Review of a minibinder against a Halobacteriales DUF433 protein

The target was a DUF433 domain-containing protein from Halobacteriales.

Target sequence: MRSPDVLGGDPRVEGTRVGVIHIKERLDAGDDPAQIAADYDIDLADVYHALAYYYDTPEEMDEIETRRDAFVEDIRRERPGTIERT

Starting binder sequence: SRDELIDVYVDQLTRIAEEEGVLAIYDYLPEIADRLIDEYGYSPDEADLMVSAMIRYVIEELAAQQ

A model of the two together, with the target as the first chain:
Amino acid sequence: MRSPDVLGGDPRVEGTRVGVIHIKERLDAGDDPAQIAADYDIDLADVYHALAYYYDTPEEMDEIETRRDAFVEDIRRERPGTIERT
Amino acid sequence: SRDELIDVYVDQLTRIAEEEGVLAIYDYLPEIADRLIDEYGYSPDEADLMVSAMIRYVIEELAAQQ
């Protein structure tokens, strides 16, 4: 299989622990695809394949983001000194 | 405990974001996830979720500190 593998959970670049969602987040923040590839020691093609996978699977990505956001709220509840927001 | 580990890594990631820039914390994602698995026994899914959430929390808290 050449698609990002869900081995052990969320989609990743094949053979790495680099998550599809994290590549997408860096791209959204304005990071250059070539820099992302260099930082993670992956091919530029891997970056673009991850981006394509993200857009091909919007329901899966939404579910992952929902789980992450729920965990973020758990972190907020456990950390003293964080000002609560609505 | 998990809460204590999260506190340690969140504090470390916050310092990294302040000193190196917010995007730099993504560079530490594979290392932290691997350590959670290898040293603390988390499953790969749980480690990935923890790291993703810690990074998001740090980004959101830094954005809120105005």

All structures and effects on binding described here were computed predictions, plausible but never measured.

In round 1, the model suggested that the binder mutations Asp11→Glu, Pro44→Glu and Tyr57→Trp greatly hindered recognition of the target. In the starting design, Asp11 on helix 1 formed a salt bridge with target Arg79. On helix 3, Pro44 made a backbone hydrogen bond to target Arg17, while Tyr57 lay against target Val72, Ile75, Arg76 and Arg79 and hydrogen-bonded to Arg79 and Thr82. The variant could not be placed reliably, so its contacts were unknown. Tryptophan's extra bulk and missing hydroxyl may have fitted poorly, but no single mutation could be blamed. The starting design remained the current lead.

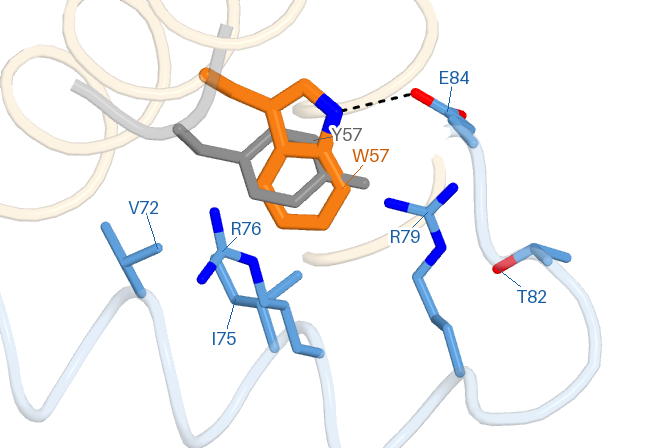
Binder Tyr57→Trp is shown near target Val72, Ile75, Arg76, Arg79 and Thr82, with the old side chain gray, the new one orange and target residues blue. Here and below, any dashes link polar atoms that lie close in one sampled model; the text counts only contacts that most of the models share.

The round 2 mutant, Leu23→Pro with Pro44→Glu, was expected to bind about as avidly as the current lead. Position 23, on binder helix 2, exchanged a contact with target Asp31 for one with Asp39, and binder Glu44 found no consistent partner. Binder Tyr26 lost its backbone hydrogen bond to target Tyr40, and binder Asp27 its salt bridge to target Arg26, suggesting that neither link was essential. The mutations were not kept.

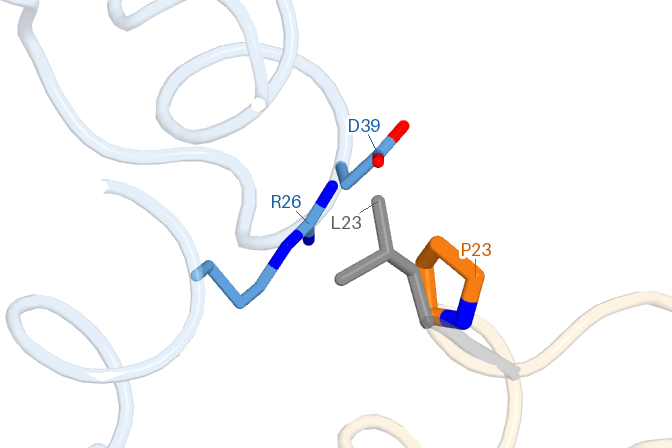
Binder Leu23→Pro is shown near target Arg26 and Asp39, with the old binder laid onto the new pose.

With Tyr26→Arg and Ser52→Leu in place in round 3, predicted binding fell sharply. Binder Tyr26, on helix 2, had rested against target Glu25 and Arg26, with a hydrogen bond to Glu25 and a backbone one to Tyr40. Binder Ser52, on helix 3, had hydrogen-bonded to target His22. No dependable arrangement emerged for the variant. Possibly the new arginine was repelled by target Arg26, or leucine could not stand in for a small polar side chain. Both were dropped.

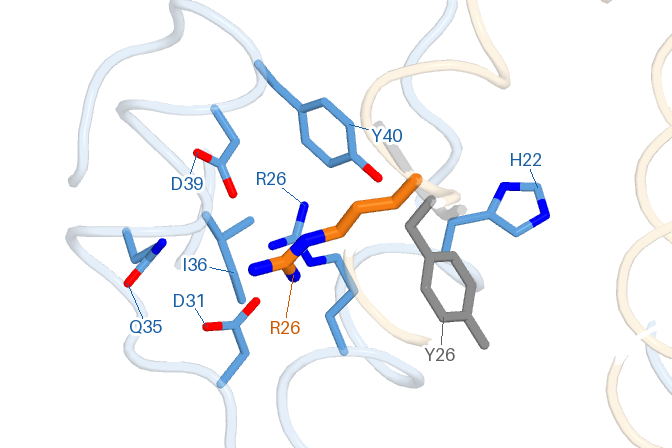
Binder Tyr26→Arg is shown near target His22, Arg26, Asp39 and Tyr40, with the variant laid onto the earlier design's pose.

Round 4 tried Asp27→Ile and Asp34→Ala, both on helix 2, and the modelled hold on the target was hardly firmer or looser than the current lead's. Ile27 gave up the salt bridge to target Arg26 but replaced a like-charge approach to target Asp39 with packing. Ala34 gave up a salt bridge to target Arg17. Elsewhere, binder Pro30 gained contact with target Arg17 and Val18, while binder Asp11 and Arg56 lost their salt bridges. Gains and losses may have cancelled, and the lead was unchanged.

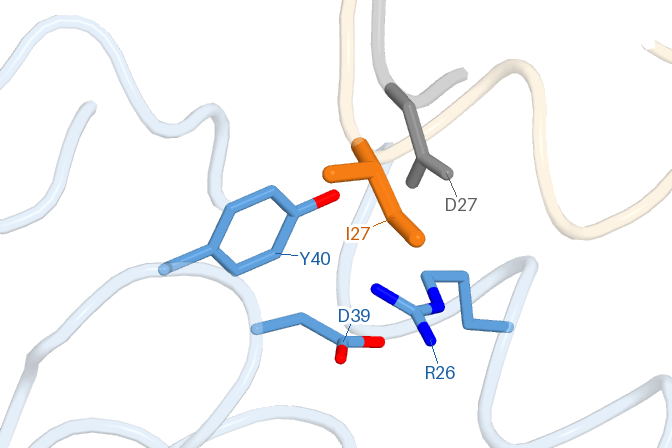
Binder Asp27→Ile is shown with target Arg26, Asp39 and Tyr40.

In round 5, the complex with the Val8→Ala, Leu23→Pro and Asp27→Ile variant was predicted to be tighter than with the current lead. Position 8, on binder helix 1, had no persistent target contact before or after. Pro23 only grazed target Arg26 and Asp31, and Ile27 again lay against target Asp39, while binder Asp48 lost its salt bridge to target Arg12. Removing an acid beside Asp39 may have helped, but the mutations at 23 and 27 had each appeared in a neutral pair, so the contacts did not fully explain the gain. All three were carried forward.

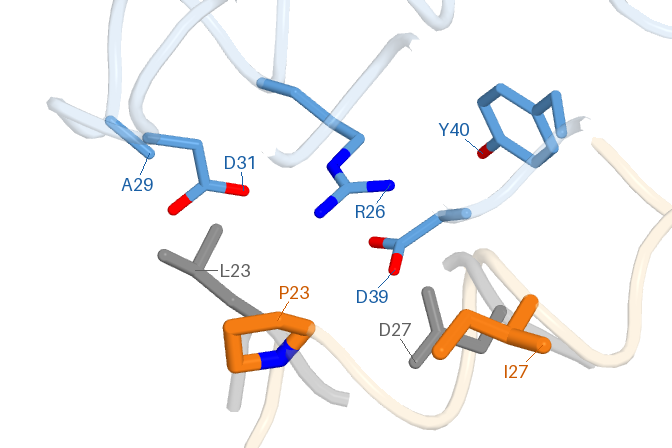
Binder Asp27→Ile and Leu23→Pro are shown with target Arg26, Asp31, Asp39 and Tyr40.

For round 6, the model suggested that Asp3→Ser and Pro44→Glu had little effect on recognition. On binder helix 1, Ser3 replaced a like-charge approach to target Glu78 with a hydrogen bond. Binder Glu44 formed a salt bridge with target Arg17, which the proline had only brushed. Both looked chemically favorable, so the contacts did not account for the flat result. Neither was kept.

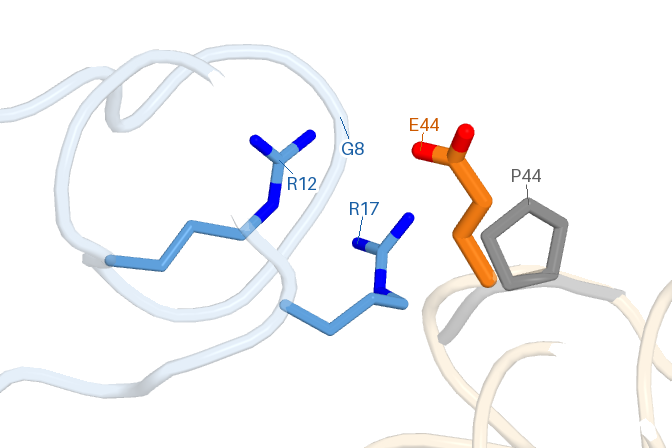
Binder Pro44→Glu is shown with target Gly8, Arg12 and Arg17.

The round 7 mutant, Leu29→Ala with Pro44→Glu, was expected to bind far more avidly than the current lead. Leu29, on binder helix 2, had pressed against target Arg17 and His22, whereas alanine scarcely reached His22. Glu44 now bridged to both target Arg12 and Arg17 and touched Gly8. Binder Asp34 gained a salt bridge to target Arg17, binder Pro30 settled against the same arginine, and binder Tyr26 gained packing with target Glu25. Since Glu44 had brought no gain in variants retaining Leu29, the smaller residue plausibly made room for the binder's acids to engage these arginines. Both mutations entered the lead.

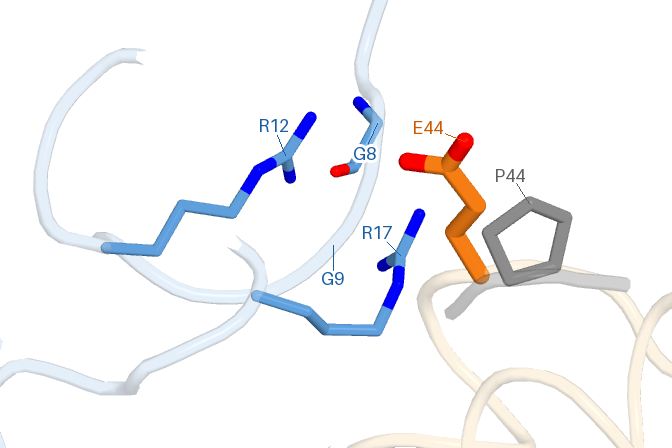
Binder Pro44→Glu is shown with target Gly8, Gly9, Arg12 and Arg17.

With Ala29→Leu and Asp45→Ala in place in round 8, computed binding fell. The restored leucine leaned on target His22, and binder Pro30 and Asp34 lost their contacts with target Arg17. On binder helix 3, Ala45 touched target Gly8 but could not reproduce the aspartate's hydrogen bond to the backbone of target Gly9. Crowding at position 29, the missing hydrogen bond or both could have been responsible, and the variant was set aside.

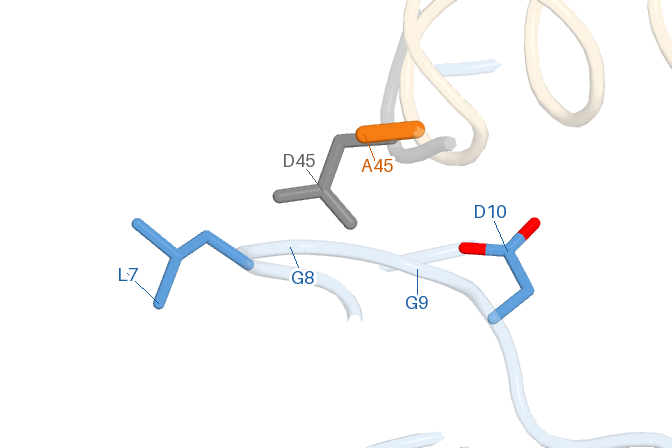
Binder Asp45→Ala is shown with target Leu7, Gly8, Gly9 and Asp10.

Round 9 paired Ala29→Leu with Glu60→Asp, and the predicted hold was much looser than the current lead's. Leu29 contacted target Arg17 and His22, while binder Pro30 again lost target Arg17 and binder Tyr26 lost its packing with target Glu25. On helix 3, Glu60 had formed a salt bridge with target Arg76, which aspartate, one carbon shorter, hardly reached. This suggested that reach mattered at position 60, although its effect was not separated from the leucine's. The lead stood.

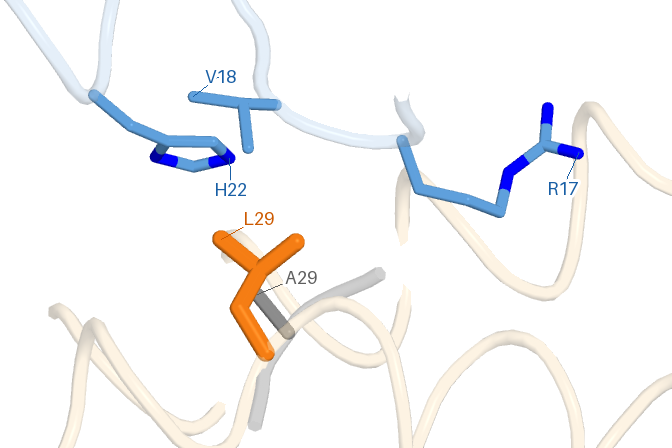
Binder Ala29→Leu is shown with target Arg17, Val18 and His22.

In round 10, the Tyr26→Gln and Arg56→Glu variant was modelled to bind much less tightly than the current lead. Gln26 kept contact with target Arg26 and Tyr40 but lost the tyrosine's interactions with target His22 and Glu25. On binder helix 3, Glu56 still lay against target Arg68 and Val72, but put a negative charge beside Glu25 where arginine had formed a salt bridge. Binder Ser52 also lost its hydrogen bond to His22. Depriving target Glu25 of both partners was a likely cause, and the mutations were discarded.

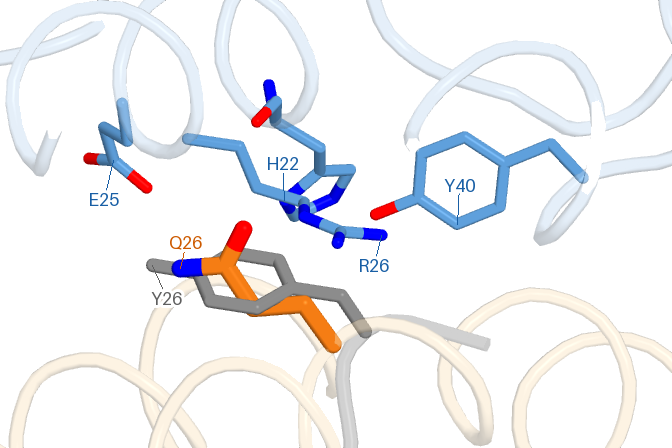
Binder Tyr26→Gln is shown with target His22, Glu25, Arg26 and Tyr40.

In round 11, the model suggested that Tyr26→Ala and Asp34→Glu strongly hindered recognition. Like glutamine, Ala26 retained target Arg26 and Tyr40 but lost His22 and Glu25, and the hydrogen bond from binder Ser52 to target His22 vanished again. Binder Glu34 kept its charge yet no longer bridged to target Arg17. The repeated pattern hinted that the tyrosine ring helped organize the site around His22, though neither round changed it alone. Neither mutation was retained.

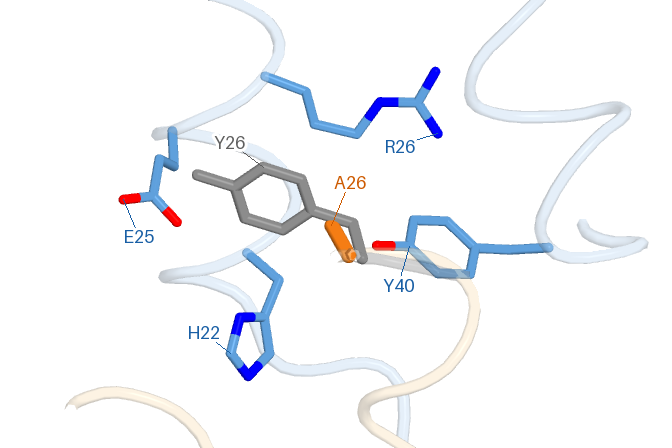
Binder Tyr26→Ala is shown with target His22, Glu25, Arg26 and Tyr40.

The round 12 mutant, Ile25→Ala with Tyr28→Arg, was expected to bind more avidly than the current lead. Neither of these helix 2 positions made lasting contact with the target, before or after. Elsewhere, binder Ile37 and Glu44 gained packing against target Arg17. A subtle change in how helix 2 sat was one possibility, but direct contacts offered no explanation. The pair was carried forward.

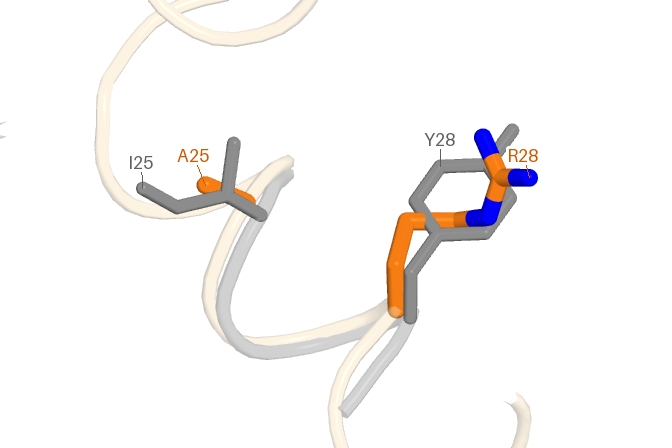
Binder Ile25→Ala and Tyr28→Arg are shown, with no target residue close enough to be drawn.

With Asp3→Ser and Ile6→Val in place in round 13, predicted binding stayed about level. Ser3 removed the negative charge near target Glu78 but this time made only glancing contact with it. Val6, also on binder helix 1, kept target Ile75 and lost Phe71. The loss may have been tolerable because binder Arg2, Leu49, Met50 and Ala53 also covered that ring. The lead was unchanged.

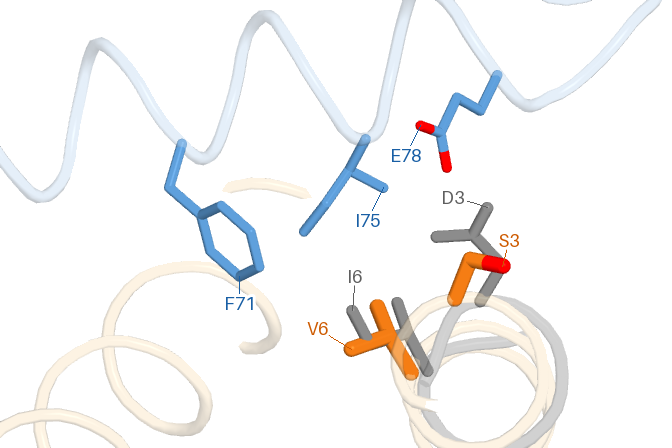
Binder Ile6→Val and Asp3→Ser are shown with target Phe71, Ile75 and Glu78.

Round 14 combined Asp11→Tyr, Ala53→Leu and Arg56→Trp, and the computed hold was far looser than the current lead's. Binder Asp11 and Arg56 had formed salt bridges with target Arg79 and Glu25, respectively, and Ala53 on helix 3 had sat against target Phe71. The variant's placement was too uncertain to read contacts from. Each mutation added bulk and two removed a paired charge, so crowding and lost attraction were both plausible. None was kept.

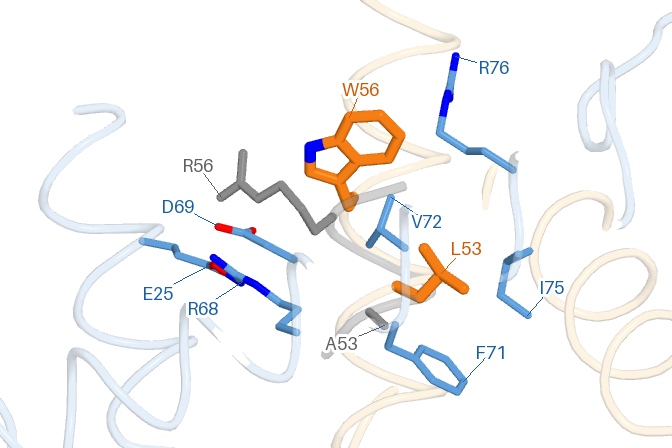
Binder Arg56→Trp and Ala53→Leu are shown with target Glu25, Arg68, Phe71, Val72 and Ile75.

In round 15, the Glu44→Thr and Ala53→Met variant was predicted to form a much weaker complex than the current lead. It too gave no trustworthy binding geometry. Threonine lacked the charge that had paired Glu44 with target Arg12 and Arg17, and methionine needed more room where alanine already touched target Phe71. Together with round 14, this suggested limited space at binder position 53, without isolating it. The variant was dropped.

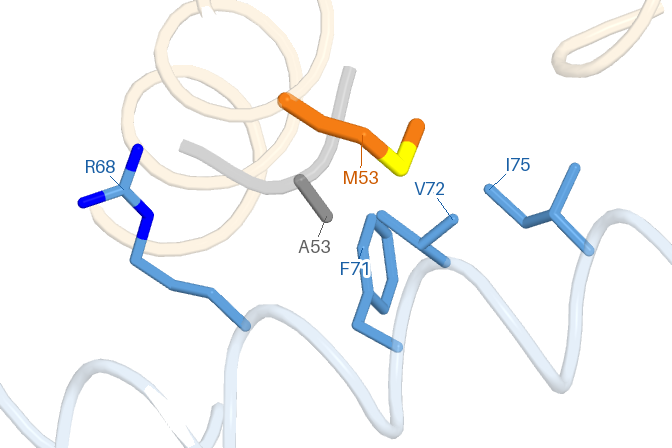
Binder Ala53→Met is shown with target Arg68, Phe71, Val72 and Ile75.

For round 16, the model suggested that Asp3→His and Leu49→Gln left recognition essentially unaffected. His3 hydrogen-bonded to target Glu78 in place of the like-charge pairing. Leu49, on binder helix 3, had lain against target Arg67, Arg68 and Phe71. Glutamine kept Arg67, lost Phe71 and hydrogen-bonded to target Asp10 and the backbone of Arg68. Polar contacts apparently made up for lost hydrophobic ones, and the lead stayed as it was.

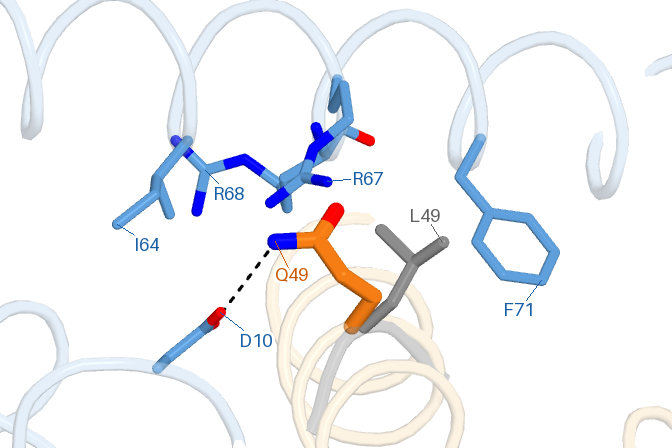
Binder Leu49→Gln is shown with target Asp10, Arg67, Arg68 and Phe71.

The round 17 mutant, with Asp3→Tyr, Ser52→Glu and Arg56→Tyr, was expected to bind far less avidly than the current lead. Tyr3 rested on target Glu78. Glu52 kept the hydrogen bond to target His22 and gained a salt bridge with target Arg68, but brought its charge close to target Glu25. Tyr56 touched target Glu25, Arg68 and Val72 without replacing the arginine's salt bridge. As in round 10, Glu25 had lost a positive partner and acquired an acidic neighbor, which probably outweighed the new contacts. The mutations were not adopted.

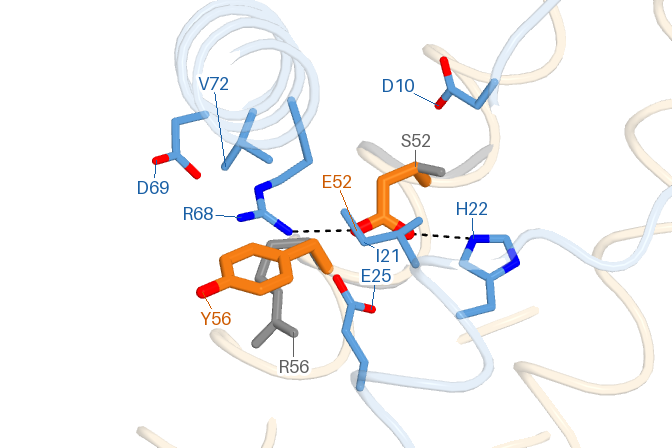
Binder Arg56→Tyr and Ser52→Glu are shown with target Ile21, His22, Glu25, Arg68 and Val72.

With Pro23→Arg, Asp48→Asn and Ser52→Val in place in round 18, modelled binding fell steeply. Arg23 formed a salt bridge with target Asp39 but approached the like charge of target Arg26. Asp48, on binder helix 3, had bridged to target Arg17 and hydrogen-bonded to the backbone of target Asp10, and the neutral asparagine merely skimmed both. Val52 contacted target Ile21, His22 and Arg68 but had no hydroxyl to offer His22. The added packing seemingly could not repay the lost polar interactions, and the lead was retained.

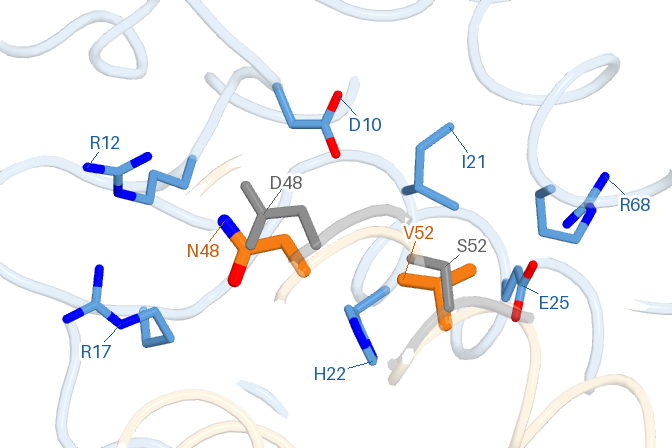
Binder Ser52→Val and Asp48→Asn are shown with target Asp10, Arg12, Arg17, Ile21, His22 and Arg68.

The best design overall was the lead from round 12, which was predicted to bind far better than the starting design and had a confidently modelled interface. It carried Val8→Ala, Leu23→Pro, Ile25→Ala, Asp27→Ile, Tyr28→Arg, Leu29→Ala and Pro44→Glu.

Final binder sequence: SRDELIDAYVDQLTRIAEEEGVPAAYIRAPEIADRLIDEYGYSEDEADLMVSAMIRYVIEELAAQQ

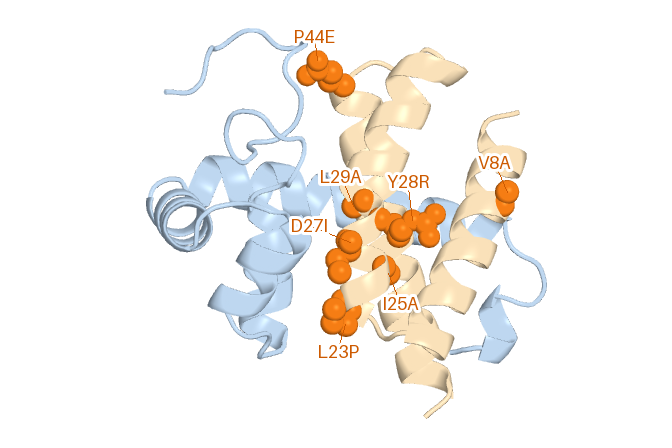
The whole final complex is shown with the target pale blue, the binder pale orange and the side chains that differ from the start as orange spheres.

Taken together, the predictions favored a binder that surrounded target Arg17 with acids, namely Asp34, Glu44 and Asp48, with Glu44 also reaching target Arg12. Binder Pro30, Ala33 and Ile37 added packing around Arg17, and the arrangement fared best with a small alanine at binder position 29. At target His22 and Glu25, the favored partners were the ring and hydroxyl of binder Tyr26, the small polar Ser52 and the positive Arg56. The hydrophobic patch of target Phe71, Val72 and Ile75 was covered by binder Ile6, Leu49, Met50, Ala53 and Tyr57. Beside it, binder Asp7 and Asp11 paired with target Arg79, and binder Glu60 and Glu61 with target Arg76.

Because mutations always came in groups, preferences at single positions remained inferences. The predictions tolerated serine or histidine at binder position 3, valine at 6 and glutamine at 49, and they rewarded a pair of changes away from the contact surface, at 25 and 28. They argued against enlarging Ala53, restoring Leu29, replacing Tyr26 or Ser52, neutralizing Glu44 or Asp48, and shortening Glu60. They also consistently disfavored removing binder Arg56 while placing an acid beside target Glu25.